Interviewer: The target is the branched-chain alpha-keto acid dehydrogenase E2 subunit from Roseobacteraceae, possibly one domain of it: MADEIEILGLGPHGLHLSLGPVTALAPKSLLEREMGTVTEARAMEWAAAQKTELEGALTTLINGGTPQAPFDEMTLETET

The starting nanobody, numbered sequentially along its chain, is: QVQLQESGGGLVQAGGSLKLSCTASGLISDISLMGWFRQIARKKREFVASISIKRGKTNYLDSVKGRFIISRDDAKNTLYLQMNSLKPEDTAVYYCAAIRIDTDGGRLDIDAYWGQGTQVTVSS

Structure prediction before any mutation:
Amino acid sequence: MADEIEILGLGPHGLHLSLGPVTALAPKSLLEREMGTVTEARAMEWAAAQKTELEGALTTLINGGTPQAPFDEMTLETET
Amino acid sequence: QVQLQESGGGLVQAGGSLKLSCTASGLISDISLMGWFRQIARKKREFVASISIKRGKTNYLDSVKGRFIISRDDAKNTLYLQMNSLKPEDTAVYYCAAIRIDTDGGRLDIDAYWGQGTQVTVSS
């Protein structure tokens, strides 16, 4: 089965996402730039509208690159 | 599809050094990221270090920065972790991990592979 972006939820540091076994963070600064006032509903809608672009951003991060804007502040998370 | 085998663990006194190795075999052509994780007793595995295969970008857990050095020998398909200035809190089972990105068949598959682990024990 092909891996797809899963939106894990809004936490204190931003929106958590996964792509298969890899998790990532869209930090609050990125979200504020994208939507202004950050709420879980707005963050979930923002991510859901851009799943294909987020797949590209996360694969870029896995390959050691820097994603293009607006995803340039995203990072891989350091957890198992 | 991908097998990882760690070696190099053992018992060392605080302040000492060890070098861990991890050899990858099998379908290794699409491995994009390799790294080391560790499991301290009764805790979740924690990330230690990673290196991207194509660009060589490294990332480290803050508490190991400056003490641990991740590197890779592409010809041998072997990942290394040089661990210096070891502390008792570094005691753990260390696992090698690899992330493979596969796009065969027109779909995106991202797989993680793990070694069986090697014990590192740092005595005070």

Designer: Every structure and binding outcome here is predicted rather than measured.

Interviewer: The first step is S52A+R55L, in CDR2. What happens?

Designer: The pair is expected to help and becomes the parent. Ala52, like the serine, only grazes the target's Ile62, Asn63 and Gly64. Arg55 lay against target Gly64 and Gly65, while Leu55 keeps just Gly64. Small or nonpolar side chains may suit this uncharged patch, but neither edit can be credited alone.

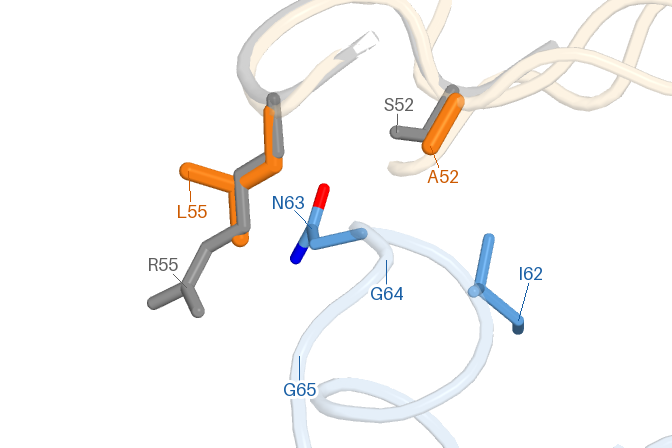
S52A+R55L near target Ile62 through Gly65, with old side chains gray, new ones orange and target residues blue. Throughout, dashed lines are the polar contacts of just the one model drawn; the text goes by what most predictions agree on, which may be fewer bonds.

Interviewer: And K57R+N59L+D109E?

Designer: The predicted effect is positive, so all three carry forward. Arg57 still rests on target Gly64 and adds a hydrogen bond to Gly65's backbone. Leu59 brushes target Leu76 and Thr78, where asparagine had no lasting contact. In CDR3, Asp109 sat close to the target's like-charged Asp3, which Glu109 scarcely meets, perhaps easing repulsion.

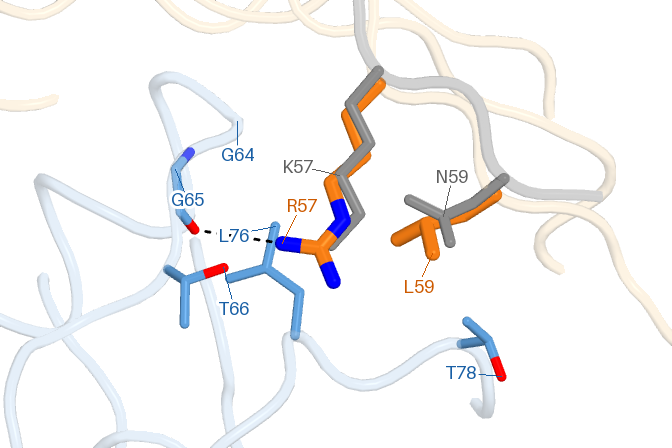
K57R and N59L with target Gly64, Gly65, Thr66, Leu76 and Thr78.

Interviewer: What about A52T+L108W?

Designer: It is much less likely to bind, by the model, which finds no reliable placement. The parent's Leu108 lies against target Leu19 and Thr59 and forms a backbone hydrogen bond with Asp3. Both replacements are bulkier, so either could crowd the interface.

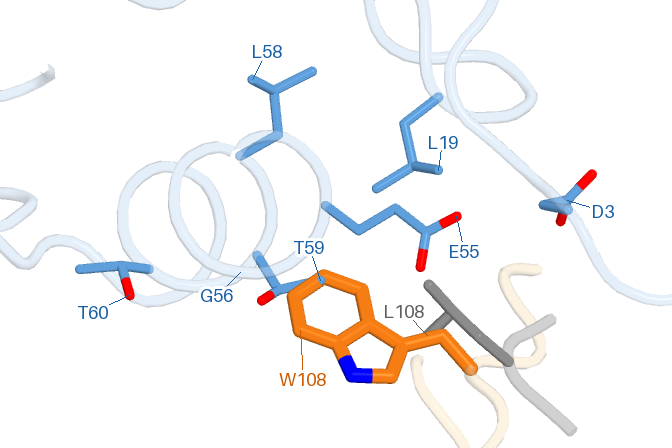
L108W laid onto the parent's pose, near target Asp3, Leu19, Glu55 and Thr59.

Interviewer: How does A52S+L55G+R57K fare?

Designer: It is predicted to bind more weakly. Ser52 touches the same residues as alanine, but Gly55 loses target Gly64, and Lys57 loses the bond to Gly65. The binder's Glu109 gains a hydrogen bond to the backbone of target Met1, apparently too little to compensate.

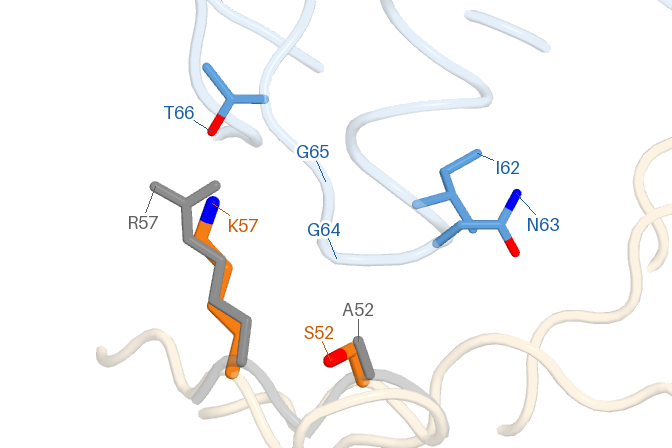
R57K and A52S beside target Ile62 through Thr66.

Interviewer: And A52P alone?

Designer: That is expected to hurt badly, leaving no convincing binding arrangement. Ala52 hardly touches the target, so proline's constrained backbone and missing amide hydrogen may instead distort CDR2.

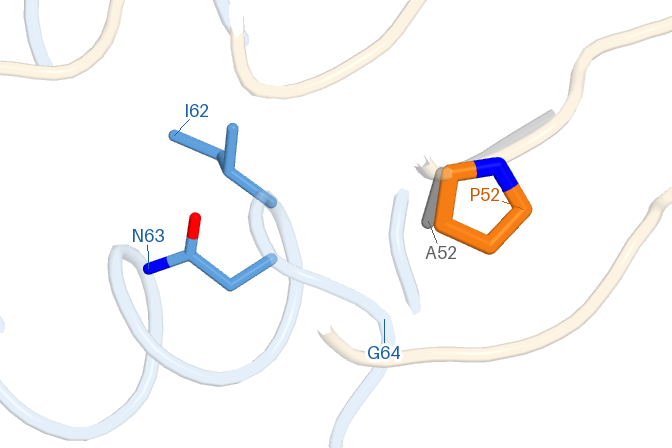
A52P laid onto the parent's pose, near target Ile62, Asn63 and Gly64.

Interviewer: What does S32V+A52G+I101L do?

Designer: The predicted effect is strongly negative, and the complex is uncertain. Valine lacks the hydroxyl that CDR1's Ser32 offers for hydrogen bonding to target Asn63. Glycine may loosen CDR2, and leucine changes the shape that CDR3's Ile101 presents to target Ile62. Any could be responsible.

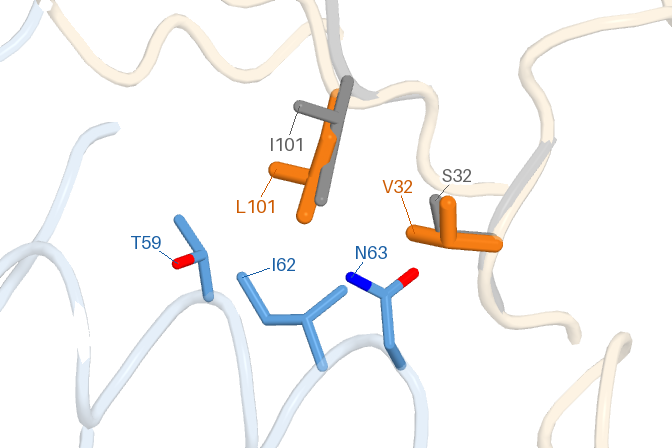
I101L and S32V laid onto the parent's pose, with target Thr59, Ile62 and Asn63.

Interviewer: How about L59D?

Designer: This edit is predicted to be very harmful, and the nanobody has no dependable position. Leu59 lightly touches target Leu76 and Thr78. Since neutral asparagine was accommodated here, the likely trouble is a negative charge beside a nonpolar patch on an acidic target.

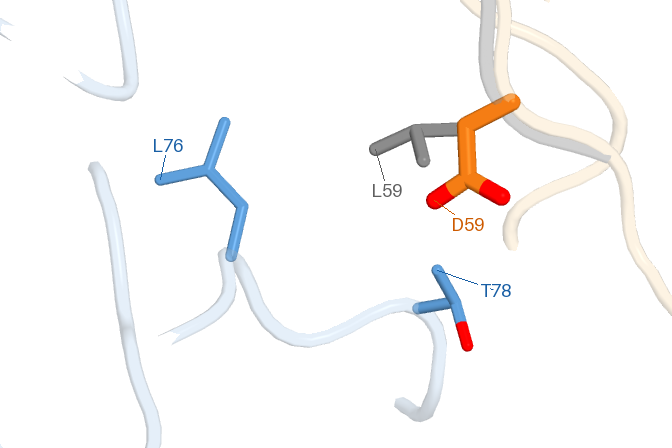
L59D laid onto the parent's pose, beside target Leu76 and Thr78.

Interviewer: Next comes A52S+L59Q+L108T.

Designer: The model makes binding far less likely. Ser52 changes little, while Gln59 slips away from target Leu76 and Thr78. Thr108 keeps the backbone bond with target Asp3 but trades packing on Leu19 and Thr59 for a hydrogen bond to Glu55. The binder's Ile99 gains target Ile62, yet losing the leucines' nonpolar contacts may matter more.

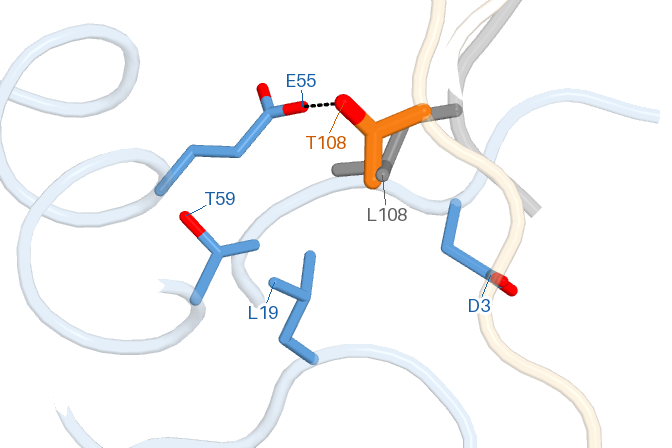
L108T with target Asp3, Leu19, Glu55 and Thr59.

Interviewer: What about I110W, in CDR3?

Designer: It is predicted to bind more tightly and becomes the parent. Ile110 had a backbone hydrogen bond to target Asp3 and lay against Leu19 and Pro21. Trp110 instead covers Asp3, Leu19 and Gly20, a surface that may suit a broad ring.

Other contacts shift too. Framework Phe37 reaches target Pro21, and framework Asp62 gains a backbone hydrogen bond to target Glu79 despite their like charges. The binder's Arg107 leaves target Ala2, while its Leu108 loses Leu19 and the backbone bond with Asp3.

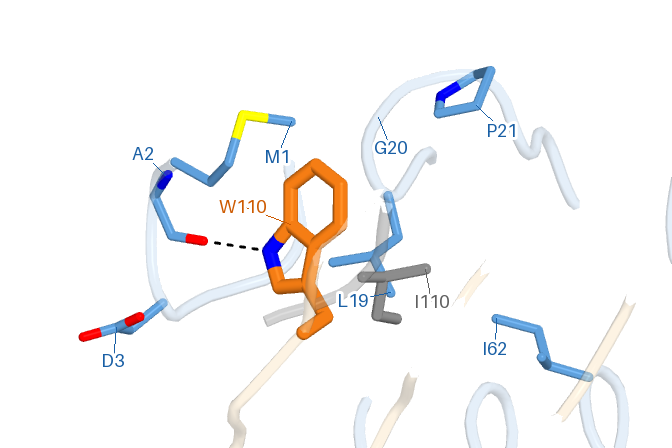
I110W among target Met1, Ala2, Asp3, Leu19, Gly20, Pro21 and Ile62.

Interviewer: And S32F+T103L?

Designer: Together they are expected to hurt severely, with no trustworthy complex. Phenylalanine cannot replace Ser32's hydrogen bond to target Asn63 and needs much more room. Leucine also enlarges the binder's Thr103, which already sits against target Thr59.

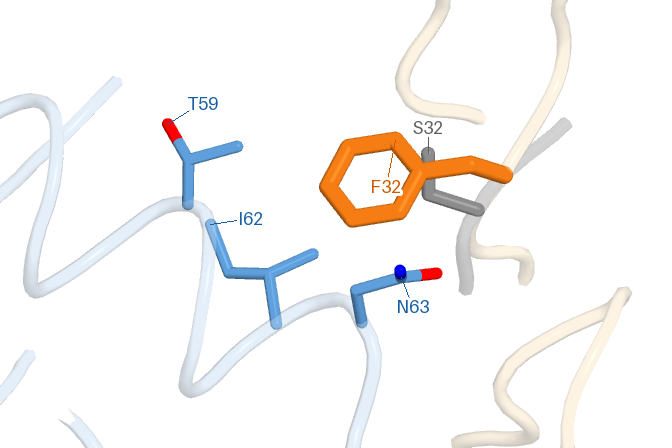
S32F beside target Thr59, Ile62 and Asn63.

Interviewer: What follows from A52I+I99Y+A112N?

Designer: The predicted effect is sharply negative, and the placement is unresolved. In the parent, Ile99 meets target Pro21 and Val22, and Ala112 meets Pro21. Larger, more polar replacements may fit this nonpolar surface poorly, though isoleucine could also crowd CDR2.

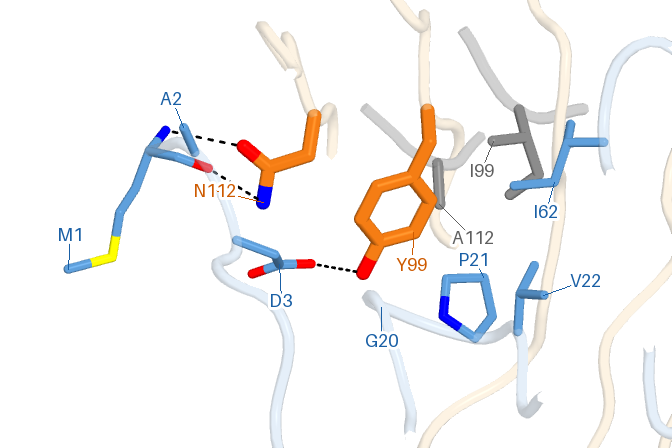
I99Y and A112N near target Asp3, Gly20, Pro21, Val22 and Ile62.

Interviewer: And I101V?

Designer: It is predicted to be harmless but brings no clear gain, so the parent stays. Valine keeps isoleucine's contacts with target Leu19, Thr59 and Ile62, suggesting that either branched, nonpolar side chain fills the space adequately.

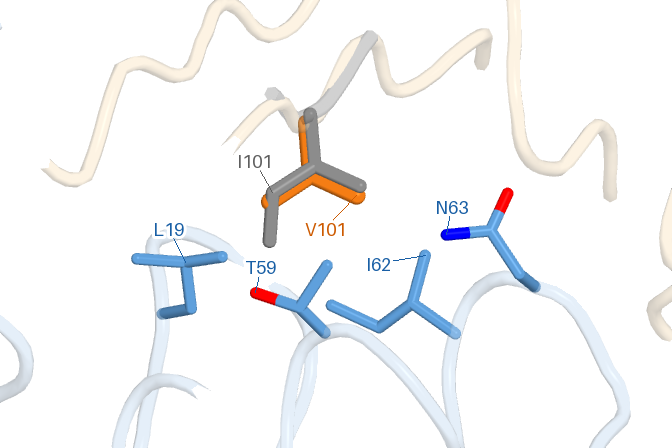
I101V with target Leu19, Thr59, Ile62 and Asn63.

Interviewer: How does R107N+A112S turn out?

Designer: Binding is predicted to be weaker. Neither Arg107 nor Asn107 holds a stable contact, and Ser112 keeps target Pro21 while adding a hydrogen bond to Asp3. The contacts don't explain the decline, though removing a positive charge may lessen attraction to the acidic target.

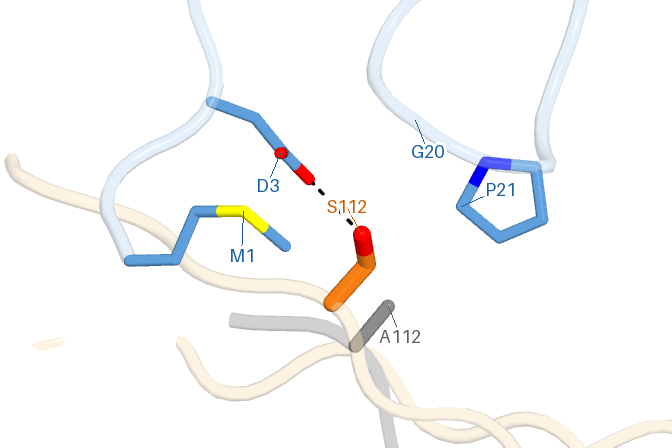
A112S with target Met1, Asp3, Gly20 and Pro21.

Interviewer: What about L59F+L108Y?

Designer: That pair is much less likely to bind, by the model, and no clear docking emerges. The parent's Leu59 rests on target Leu76, and its Leu108 now lies against target Asp3, Glu4 and Glu55. An aromatic ring may be too large at either site.

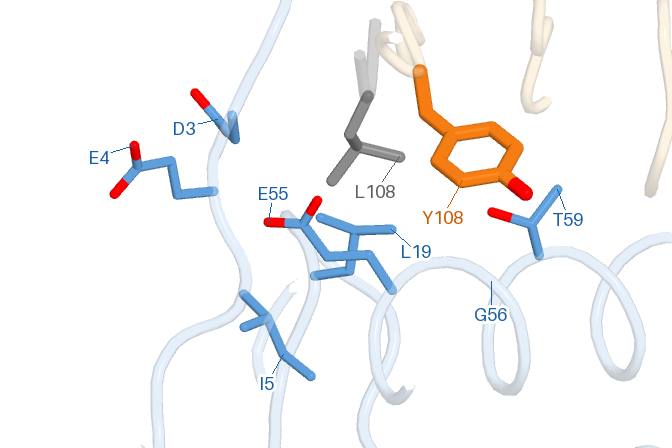
L108Y near target Asp3, Glu4, Ile5, Leu19, Glu55 and Thr59.

Interviewer: And L59I+R107L?

Designer: These are predicted to be very harmful. Ile59 keeps target Leu76 and adds Thr78, and Leu107 picks up Ala2. However, the binder's Asp62 loses its bond to target Glu79, and its Leu108 loses target Glu4. Those losses and the missing arginine charge may contribute, but the contacts hardly explain so large a drop.

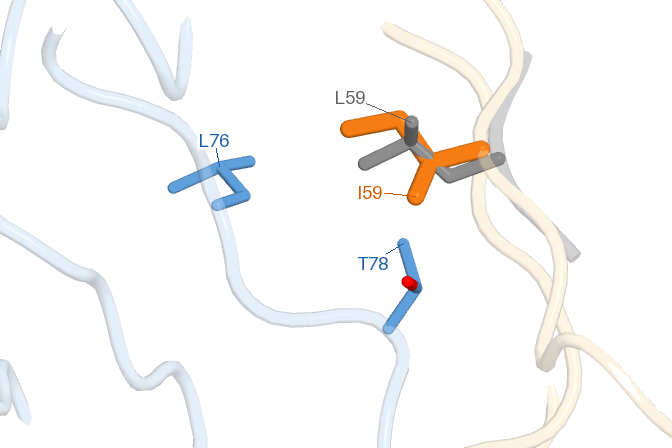
L59I beside target Leu76 and Thr78.

Interviewer: What does R57K+I101N+T103M do?

Designer: It is expected to hurt greatly, leaving the binding mode uncertain. Arg57 hydrogen-bonds to the backbone of target Gly64 and Gly65, which lysine may not reproduce. Asn101 puts a polar group where isoleucine meets target Leu19, Thr59 and Ile62, and Met103 adds length beside Thr59. Their separate effects are unknown.

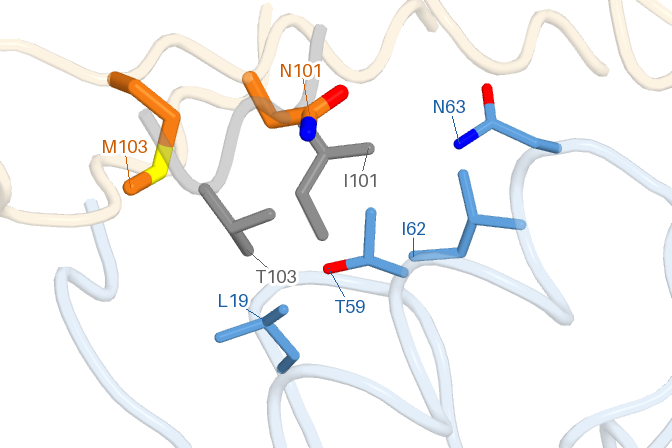
I101N and T103M with target Leu19, Thr59, Ile62 and Asn63.

Interviewer: Which design comes out best overall?

Designer: The one carrying S52A+R55L+K57R+N59L+D109E+I110W. It has a confidently modelled interface and is predicted to bind much more tightly than the start.

Its sequence is: QVQLQESGGGLVQAGGSLKLSCTASGLISDISLMGWFRQIARKKREFVASIAIKLGRTLYLDSVKGRFIISRDDAKNTLYLQMNSLKPEDTAVYYCAAIRIDTDGGRLEWDAYWGQGTQVTVSS

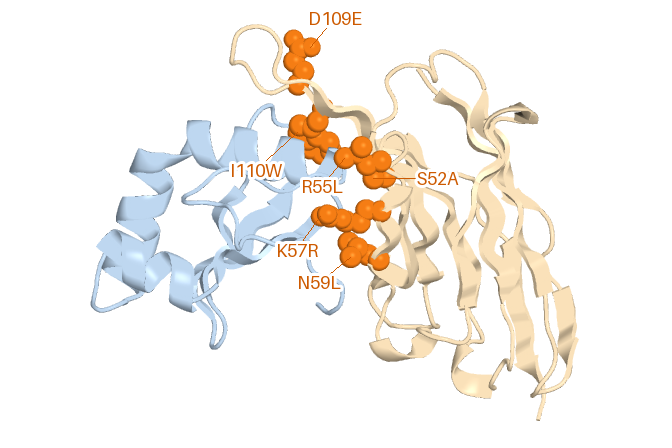
The final complex, target pale blue and binder pale orange, with side chains that differ from the start as orange spheres.

Interviewer: So what does this target want from a binder?

Designer: The predictions favor nonpolar coverage of the target's Leu19 through Val22 and the helix face bearing Thr59 and Ile62. The binder supplies it with Trp110, isoleucine or valine at 101, Ile99 and Ala112, supported by Leu33, Phe37, Thr103 and Trp114. Tryptophan at 110 is the one gain traced to a single edit.

Around that core, they favor the binder's Ser32 bonding to target Asn63, a small Ala52, and Leu55 and Arg57 against the target's glycine loop. The binder's Leu59 sits on target Leu76 and its Leu108 near the target's N-terminus, with glutamate at 109 and arginine retained at 107. Most of these preferences rest on combined edits.

They argue most directly against proline at binder position 52 and aspartate at 59. More tentatively, they disfavor bulk at 32, 52, 103 and 108, and polar replacements at 99, 101 and 112. An added hydrogen bond does not by itself improve predicted binding.